A leucine just past the end of a strand marks this site on the target, a DUF488 domain-containing protein: all three binding loops (CDRs) of the starting nanobody touch it.

Target sequence: MTVVERRLWTIGFTKKSAEHFFNSLRDAGVKRLIDVRLNNISQLAGFAKRDDLRFFLKDLAGIEYSHLLDLAPLEGMLDAYKKKRISWAAYELQFLQLMRDRRIEEVLPRELFDASCLLCSEDTPHHCHRRLVAEYLQGHWKDFSVRHLR

Starting nanobody: QVQLQESGGGLVQAGGSLRVSCAASGRTSGFGYVAWFRQAPGKEREFLAAMARSGATEYGDSVRGRFTISRDYAKNSVDLQLDGLRPEDTAVYYCAAGTPYDYGDAPEDYLYWGQGTQVTVSS

The two are predicted to dock like this:
Amino acid sequence: MTVVERRLWTIGFTKKSAEHFFNSLRDAGVKRLIDVRLNNISQLAGFAKRDDLRFFLKDLAGIEYSHLLDLAPLEGMLDAYKKKRISWAAYELQFLQLMRDRRIEEVLPRELFDASCLLCSEDTPHHCHRRLVAEYLQGHWKDFSVRHLR
Amino acid sequence: QVQLQESGGGLVQAGGSLRVSCAASGRTSGFGYVAWFRQAPGKEREFLAAMARSGATEYGDSVRGRFTISRDYAKNSVDLQLDGLRPEDTAVYYCAAGTPYDYGDAPEDYLYWGQGTQVTVSS
Repeated sequence: MTVVERRLWTIGFTKKSAEHFFNSLRDAGVKRLIDVRLNNISQLAGFAKRDDLRFFLKDLAGIEYSHLLDLAPLEGMLDAYKKKRISWAAYELQFLQLMRDRRIEEVLPRELFDASCLLCSEDTPHHCHRRLVAEYLQGHWKDFSVRHLR
Repeated sequence: QVQLQESGGGLVQAGGSLRVSCAASGRTSGFGYVAWFRQAPGKEREFLAAMARSGATEYGDSVRGRFTISRDYAKNSVDLQLDGLRPEDTAVYYCAAGTPYDYGDAPEDYLYWGQGTQVTVSS
């Protein structure tokens, strides 16, 4: 059976110029940016503030924007991790359990993630839930490949 | 075609509680979010809460900790529990539904609306 490979990217906006960020998405062929942040309206986000980001994606690159709370952490676990009350390992376990409890692979259509990119703030994916989401979905949807844009 | 019907509004004294319910009929398979808004006379519609199909929720800042959104599977409804009510909570409460994937906290993010149910809080 021939399996058509689908592509899911991830990206963070920290330590990126707007030019680099939008060019990376466009050059990769991203069709939709999926925001997995709990908070996407902070003034500190710069070009990645929700309304500005939606406008720039559409106008500069023809990229659609969606914010999926289904893929965001709970406020309590995110706060605990950021304030170092729990380790990354503990956060990872709690976040993966949250994705299982929400049954995201069942309630979200796989087609939404084809040629899509998960957005979080962190520079690298190592300690970011965008990686956990990507790996979780890839584990359930075997025809997806994941690449982390830098 | 989607129809949304709110119920449960009424008159209550300050400090009291009410539960408002949103029943949906028609083609509902495409909904990702159901939200509650309210509108007081002379004001714009204010976001109160939203629930995703997955059960993920979000609340407006003015009602966080007092209002609770939940799904009632027996009634096939999305309910908003209104606790600690104050006279400034007096408004028409609206149920809204939007596209399956895109969360929003503004009225323009939602495609379908109910007719509203009046909640009046006396002092």

All structures and binding effects here are model predictions, and experiments might show something different. Numbering runs sequentially along each chain, not by an antibody scheme, and residues belong to the binder unless marked as the target's. Each step modifies the current lead, initially the starting nanobody.

Step 1. Does S54Y + D102S compromise binding relative to the current lead?

Prediction: Yes, it does. In the lead, Ser54 of CDR2 hydrogen-bonds to target Asp70 and rests against target Arg102, while Asp102 of CDR3 hydrogen-bonds to the backbone of target His67. The variant cannot be placed reliably, so crowding by the tyrosine is only a possibility.

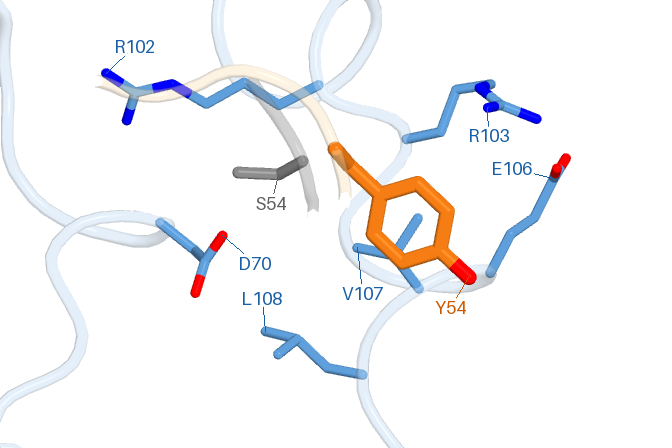
S54Y laid onto the earlier pose near target Asp70 and Arg102, with the old side chain gray, the new one orange and target residues blue. In every panel, a dashed line is a polar contact in that particular model; the description keeps to bonds found in a majority of the models.

Step 2. Suppose you might order the Y33Q + S54K variant. Does it bind better or worse than the current lead?

Prediction: Worse; binding drops. Tyr33 of CDR1 hydrogen-bonds to the backbone of target Leu69. Glutamine may not reach as far, and lysine may be too long for position 54, but the new contacts are uncertain.

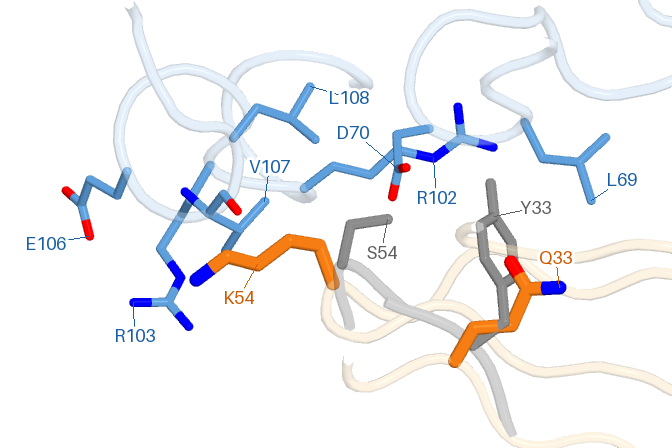
Y33Q + S54K overlaid on the earlier pose, near target Leu69, Asp70 and Arg102.

Step 3. If the current lead acquires A56G + Y101A + D102Y, which way does binding move?

Prediction: Downward, most likely. Ala56 lies against target Leu69, and Tyr101 against target Pro109 and Leu112. Trimming both plausibly sacrifices nonpolar packing, and the hydrogen bond from Asp102 is also at risk. No dependable pose emerges.

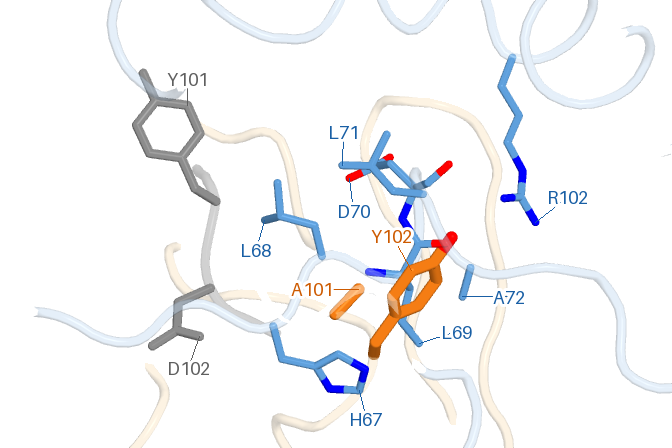
Y101A + D102Y overlaid on the earlier pose, near target His67, Leu68 and Leu69.

Step 4. What consequence does Y101F + Y103L have for binding?

Prediction: Binding becomes weaker. Tyr103 pairs backbone to backbone with target His67 and leans on target Leu69. Leucine has the same backbone, so the missing ring, or the hydroxyl removed from Tyr101, may be responsible. The variant's placement is too doubtful to tell.

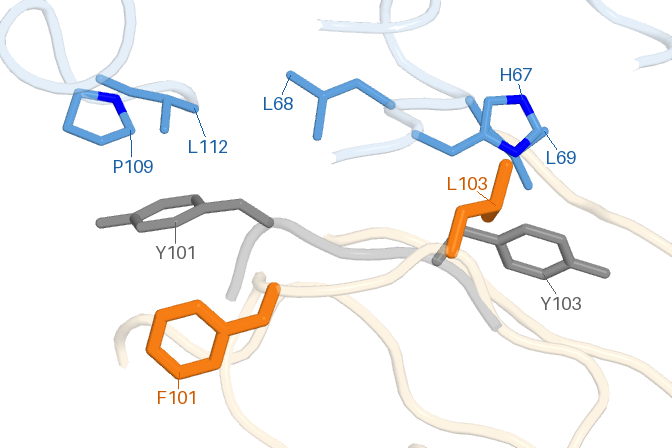
Y101F + Y103L overlaid on the earlier pose, near target His67, Leu69 and Pro109.

Step 5. Does S54L + D102S + D105L give better affinity than the current lead has?

Prediction: No, poorer affinity. The substitutions replace two hydrogen-bonding residues and remove the salt bridge from Asp105 to target Arg50. With three changes and no trustworthy structure, the cause stays open.

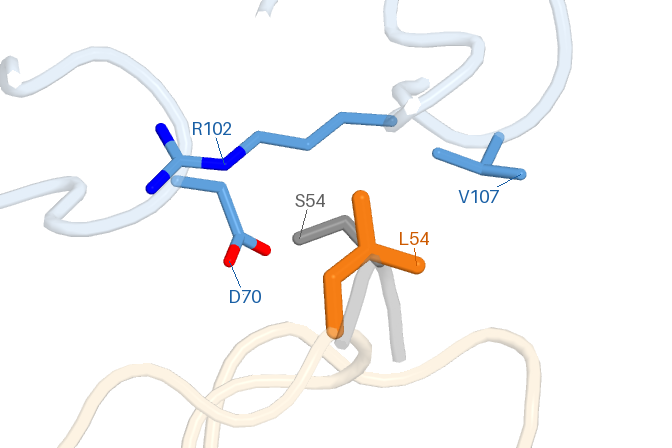
S54L beside target Asp70, Arg102 and Val107.

Step 6. Does S54E + Y103F + D105E compromise binding?

Prediction: Yes, binding suffers. Phe103 keeps a ring for target Leu69, and Glu105 keeps a charge for target Arg50. Enlarging Ser54 and putting an acid beside target Asp70 is the least conservative change, though the unresolved pose cannot confirm it as the cause.

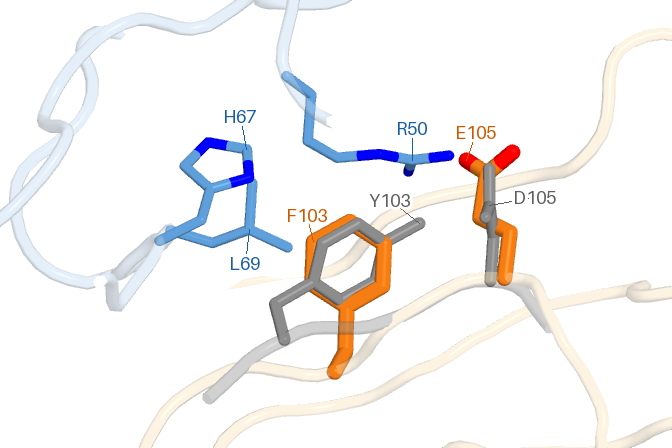
Y103F + D105E overlaid on the earlier pose, near target Arg50, His67 and Leu69.

Step 7. You are weighing an order for V34T + E58D. Does it bind better or worse than the current lead?

Prediction: Better; binding improves. Glu58 only grazes target Leu69, whereas the shorter Asp58 settles against it. Position 34 has no lasting target contact before or after. Elsewhere, Ala56 meets target Arg102, Arg64 forms a salt bridge with target Glu75, and the Tyr101 backbone hydrogen-bonds to target Ser66, suggesting a closer overall fit. Both substitutions carry forward.

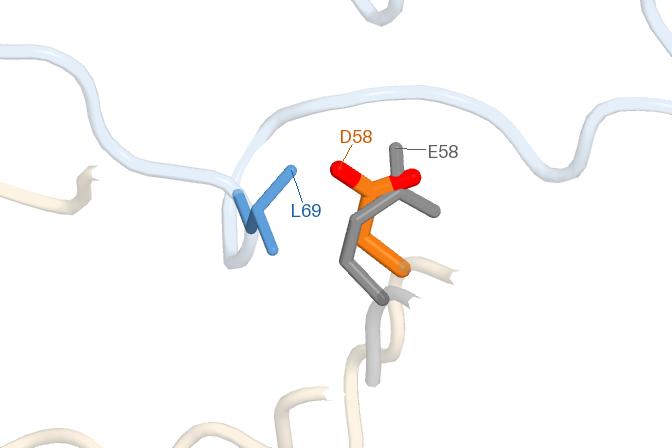
E58D beside target Leu69.

Step 8. Were the current lead to acquire A56V + Y101F, where would binding go?

Prediction: Sharply downward, most likely. Ala56 fits against target Leu69 and Arg102, where branched valine may lack room. Tyr101 also loses its hydroxyl, and no reliable complex separates the two effects.

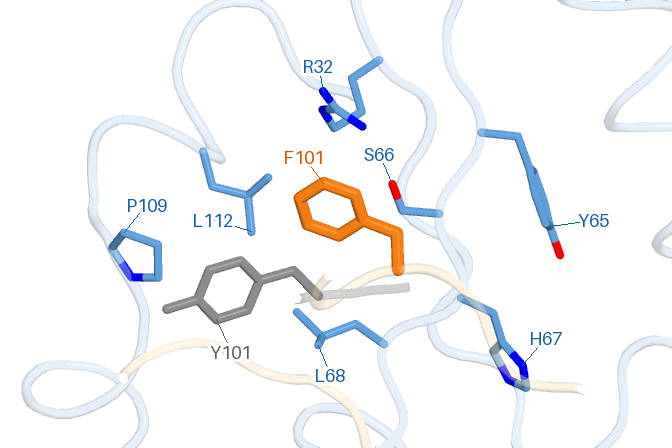
Y101F among target Ser66, Pro109 and Leu112.

Step 9. What does Y33I + Y101F do to binding?

Prediction: Binding weakens. In the current lead, Tyr33 touches target Leu69 and hydrogen-bonds to its backbone and to target Asp70. Ile33, shorter and without a hydroxyl, holds no persistent contact. Phe101 keeps target Pro109 and picks up target Leu108, but gives up target Leu112 and Ser66. Ala56 also parts from target Arg102. The lost hydrogen bonds probably contribute.

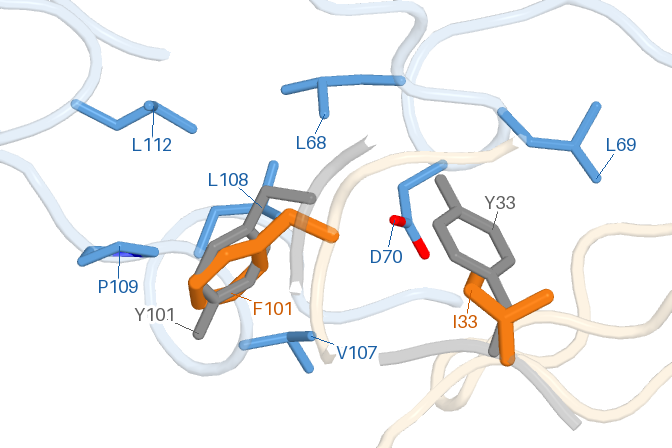
Y33I + Y101F among target Leu69, Asp70, Leu108 and Pro109.

Step 10. Does Y33D + Y103E improve on the current lead's affinity?

Prediction: No, affinity is far poorer. Both tyrosines lie against target Leu69, and carboxylates are costly to bury on a nonpolar side chain. That is a likely explanation, although the variant finds no convincing pose.

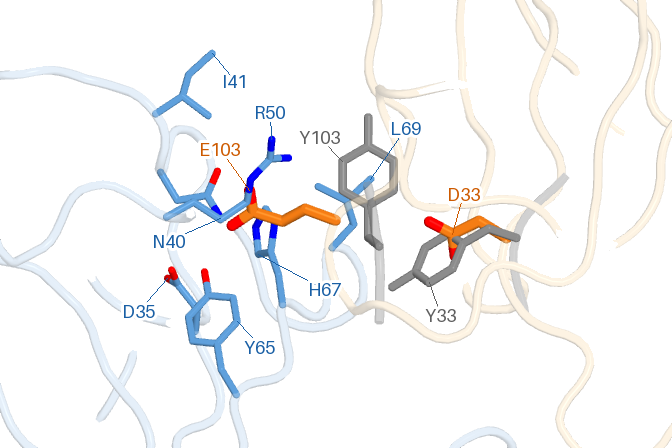
Y33D + Y103E overlaid on the earlier pose, near target Arg50, His67 and Leu69.

Step 11. Does Y33E + T57L compromise binding relative to the current lead?

Prediction: Yes, severely. Thr57 merely brushes target Leu69, while Tyr33 supplies both packing and hydrogen bonds there. Losing the tyrosine seems the greater cost, but the new arrangement is unclear.

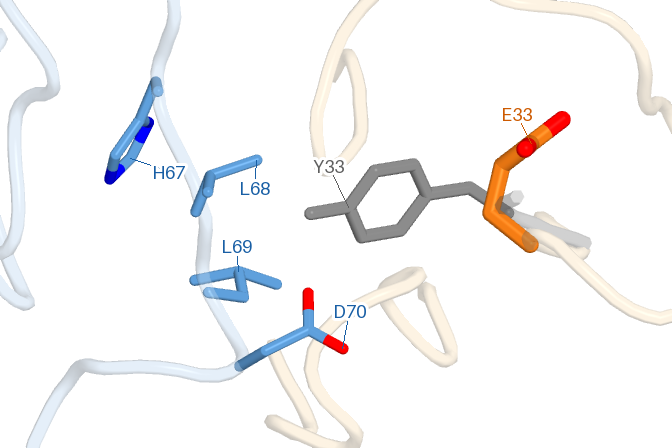
Y33E overlaid on the earlier pose, near target His67, Leu69 and Asp70.

Step 12. If you order P100T + D105M, should you expect better or worse binding?

Prediction: Better; binding improves. Asp105 gives up its salt bridge with target Arg50, and neither Met105 nor the old or new residue 100 steadily touches the target. Asp102 gains packing against target Ser66, while Tyr101 loses its contacts with target Ser66 and Leu112. These contacts do not explain the gain. Both substitutions join the current lead.

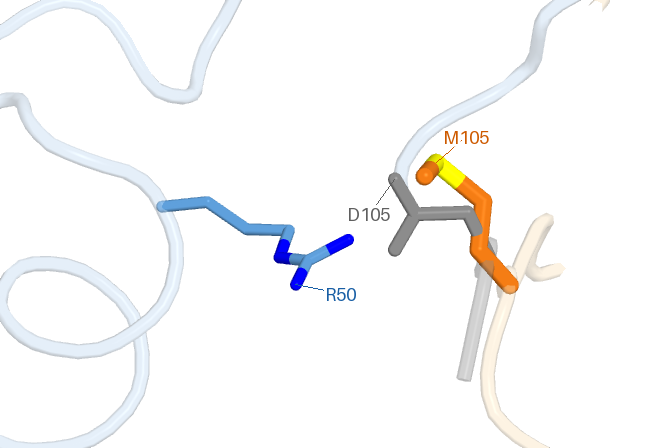
D105M shown with target Arg50.

Step 13. If the current lead takes on A52Y + Y103V, which direction does binding move?

Prediction: Steeply downward, most likely. Ala52 just reaches target Asp70, and tyrosine may crowd that spot. Valine probably cannot cover target His67 and Leu69 as Tyr103 does. There is no firm pose against which to check either idea.

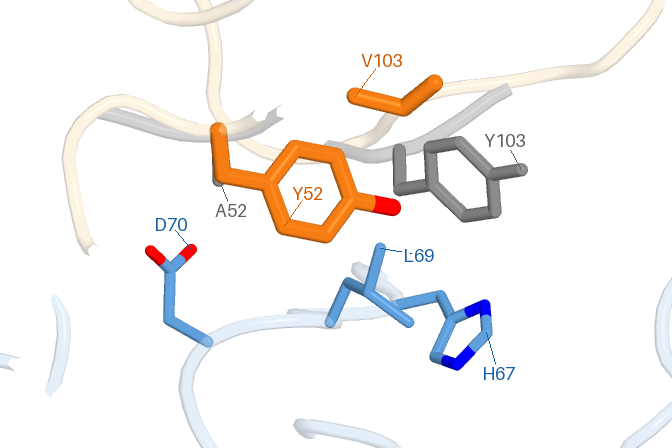
A52Y + Y103V overlaid on the earlier pose, near target His67, Leu69 and Asp70.

Step 14. What consequence does Y33W + Y101T have for binding?

Prediction: Binding becomes much weaker. Tryptophan is aromatic but lacks the shape and hydroxyl of Tyr33, and threonine offers less surface than Tyr101 to target Leu108 and Pro109. Either could matter, and the variant's own contacts remain undetermined.

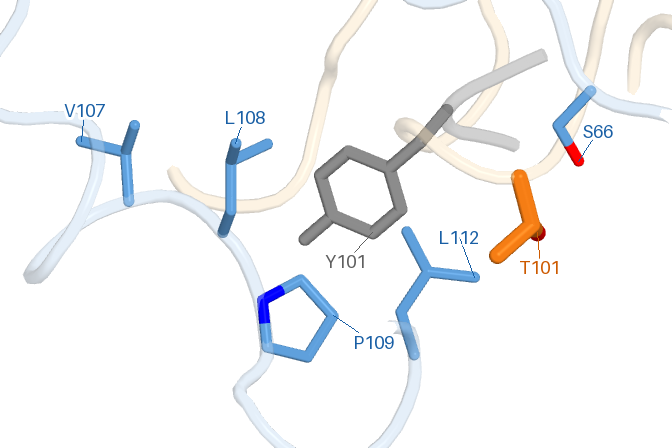
Y101T beside target Leu108, Pro109 and Leu112.

Step 15. Does S54M + D102K give better affinity than the current lead has?

Prediction: No, much poorer affinity. In this lead, Asp102 forms a salt bridge with target Arg54 besides contacting target Ser66 and His67. Lysine could turn that attraction into repulsion, while methionine again adds bulk at binder position 54. The model offers no secure placement.

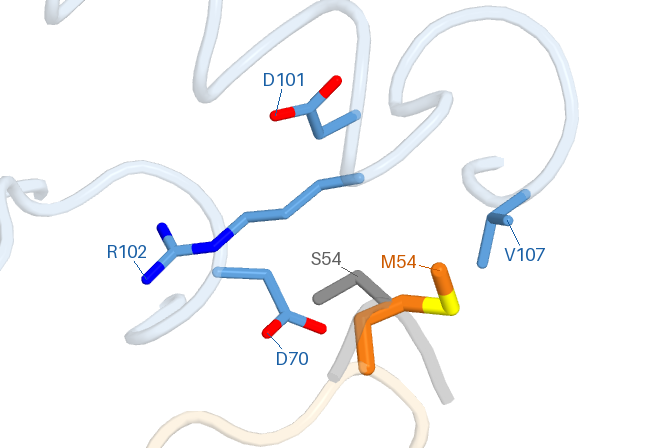
S54M beside target Asp70, Arg102 and Val107.

Step 16. Does A56Y + T57N + D102Y compromise binding?

Prediction: Yes, greatly. A large ring may not fit where Ala56 meets target Leu69 and Arg102, and Tyr102 has no charge to pair with target Arg54. Thr57 has little contact to lose. Without a credible pose, the causes remain inferences.

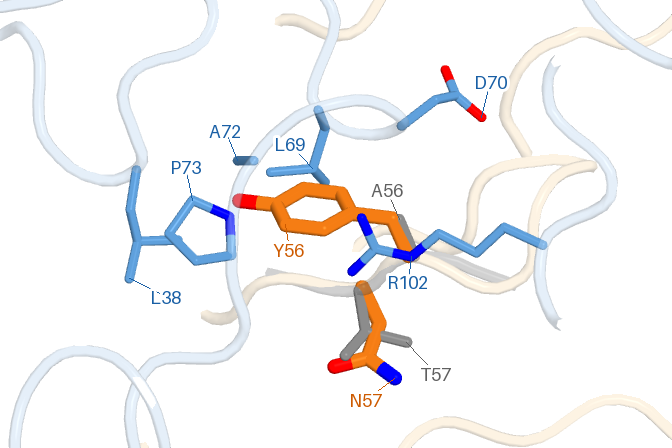
A56Y + T57N overlaid on the earlier pose, near target Leu69, Asp70 and Arg102.

Step 17. You are considering ordering R53K + D102I + Y103I. Does it bind better or worse than the current lead?

Prediction: Far worse. Arg53 only skims target Asp70 and Val107, but Asp102 and Tyr103 both hold the target strand at His67. Two isoleucines remove a charge and a ring there, which may be why no well-defined complex appears.

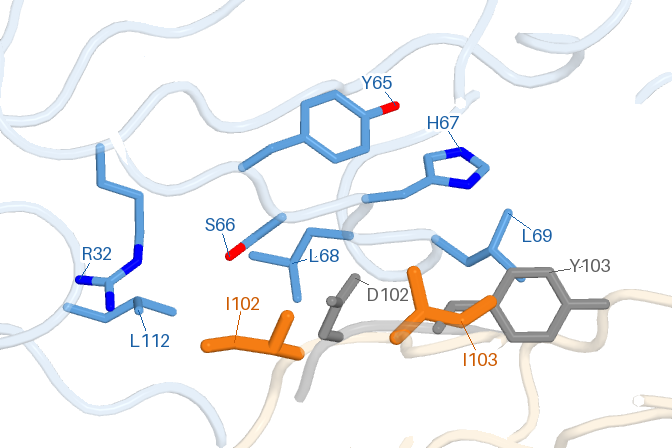
D102I + Y103I beside target Ser66, His67 and Leu69.

Step 18. Should the current lead acquire G30S + S54A + G98R, which way does binding move?

Prediction: Upward, most likely. Ala54 lacks the serine hydroxyl, yet hydrogen-bonds to target Asp70 through its backbone, keeps the packing against target Asp70 and Arg102, and adds target Val107. The backbones of Arg53 and Gly55 also gain bonds to target Asp70, and Tyr33 gains one to the backbone of target His67. A small methyl group may let the loop close around the carboxylate. Positions 30 and 98 make no sustained target contact in either form, but could help indirectly. All three substitutions are kept.

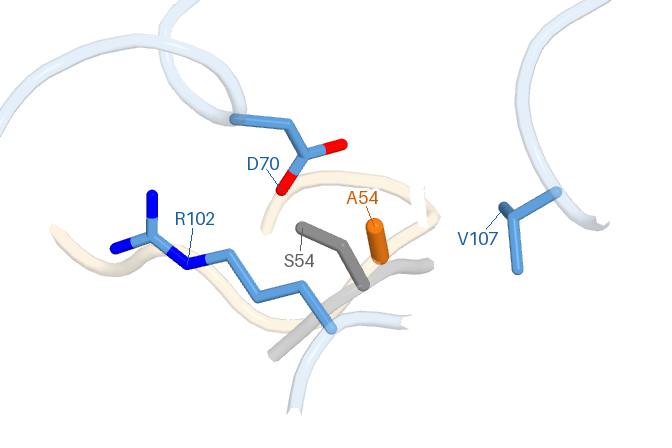
S54A beside target Asp70, Arg102 and Val107.

The best design overall comes from step 18 and carries G30S + V34T + S54A + E58D + G98R + P100T + D105M. It is predicted to bind far better than the starting nanobody, with a confidently modelled interface.

Final sequence: QVQLQESGGGLVQAGGSLRVSCAASGRTSSFGYTAWFRQAPGKEREFLAAMARAGATDYGDSVRGRFTISRDYAKNSVDLQLDGLRPEDTAVYYCAARTTYDYGMAPEDYLYWGQGTQVTVSS

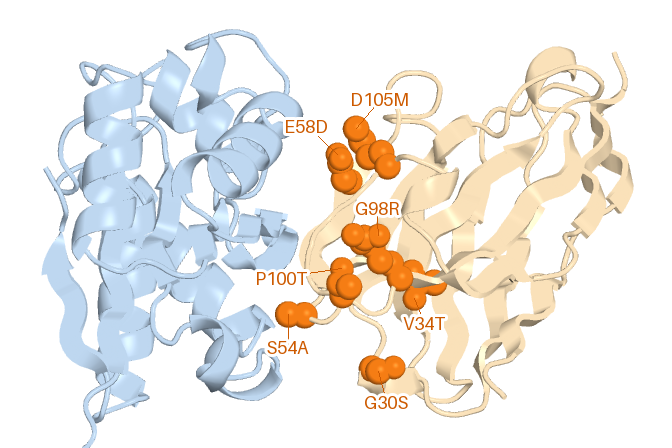
The final complex, with the target pale blue, the binder pale orange and side chains that differ from the start as orange spheres.

The predictions favor a binder that grips the target from His67 to Asp70. Tyr33 and Tyr103 combine hydrogen bonds to the target backbone with packing on target Leu69. Asp102 binds the same stretch and pairs with target Arg54, while Tyr101 covers the nonpolar patch of target Leu68, Leu108, Pro109 and Leu112. In CDR2, alanines at 54 and 56 suit a loop that presents its backbone to target Asp70. The salt bridge to target Arg50 appears dispensable.

Because every substitution is tested alongside others, preferences at single positions are inferred. On that basis, the predictions favor keeping the three tyrosines and the acid at 102, and avoiding large side chains at 52, 54 and 56, glycine at 56, and acids at 33 and 103.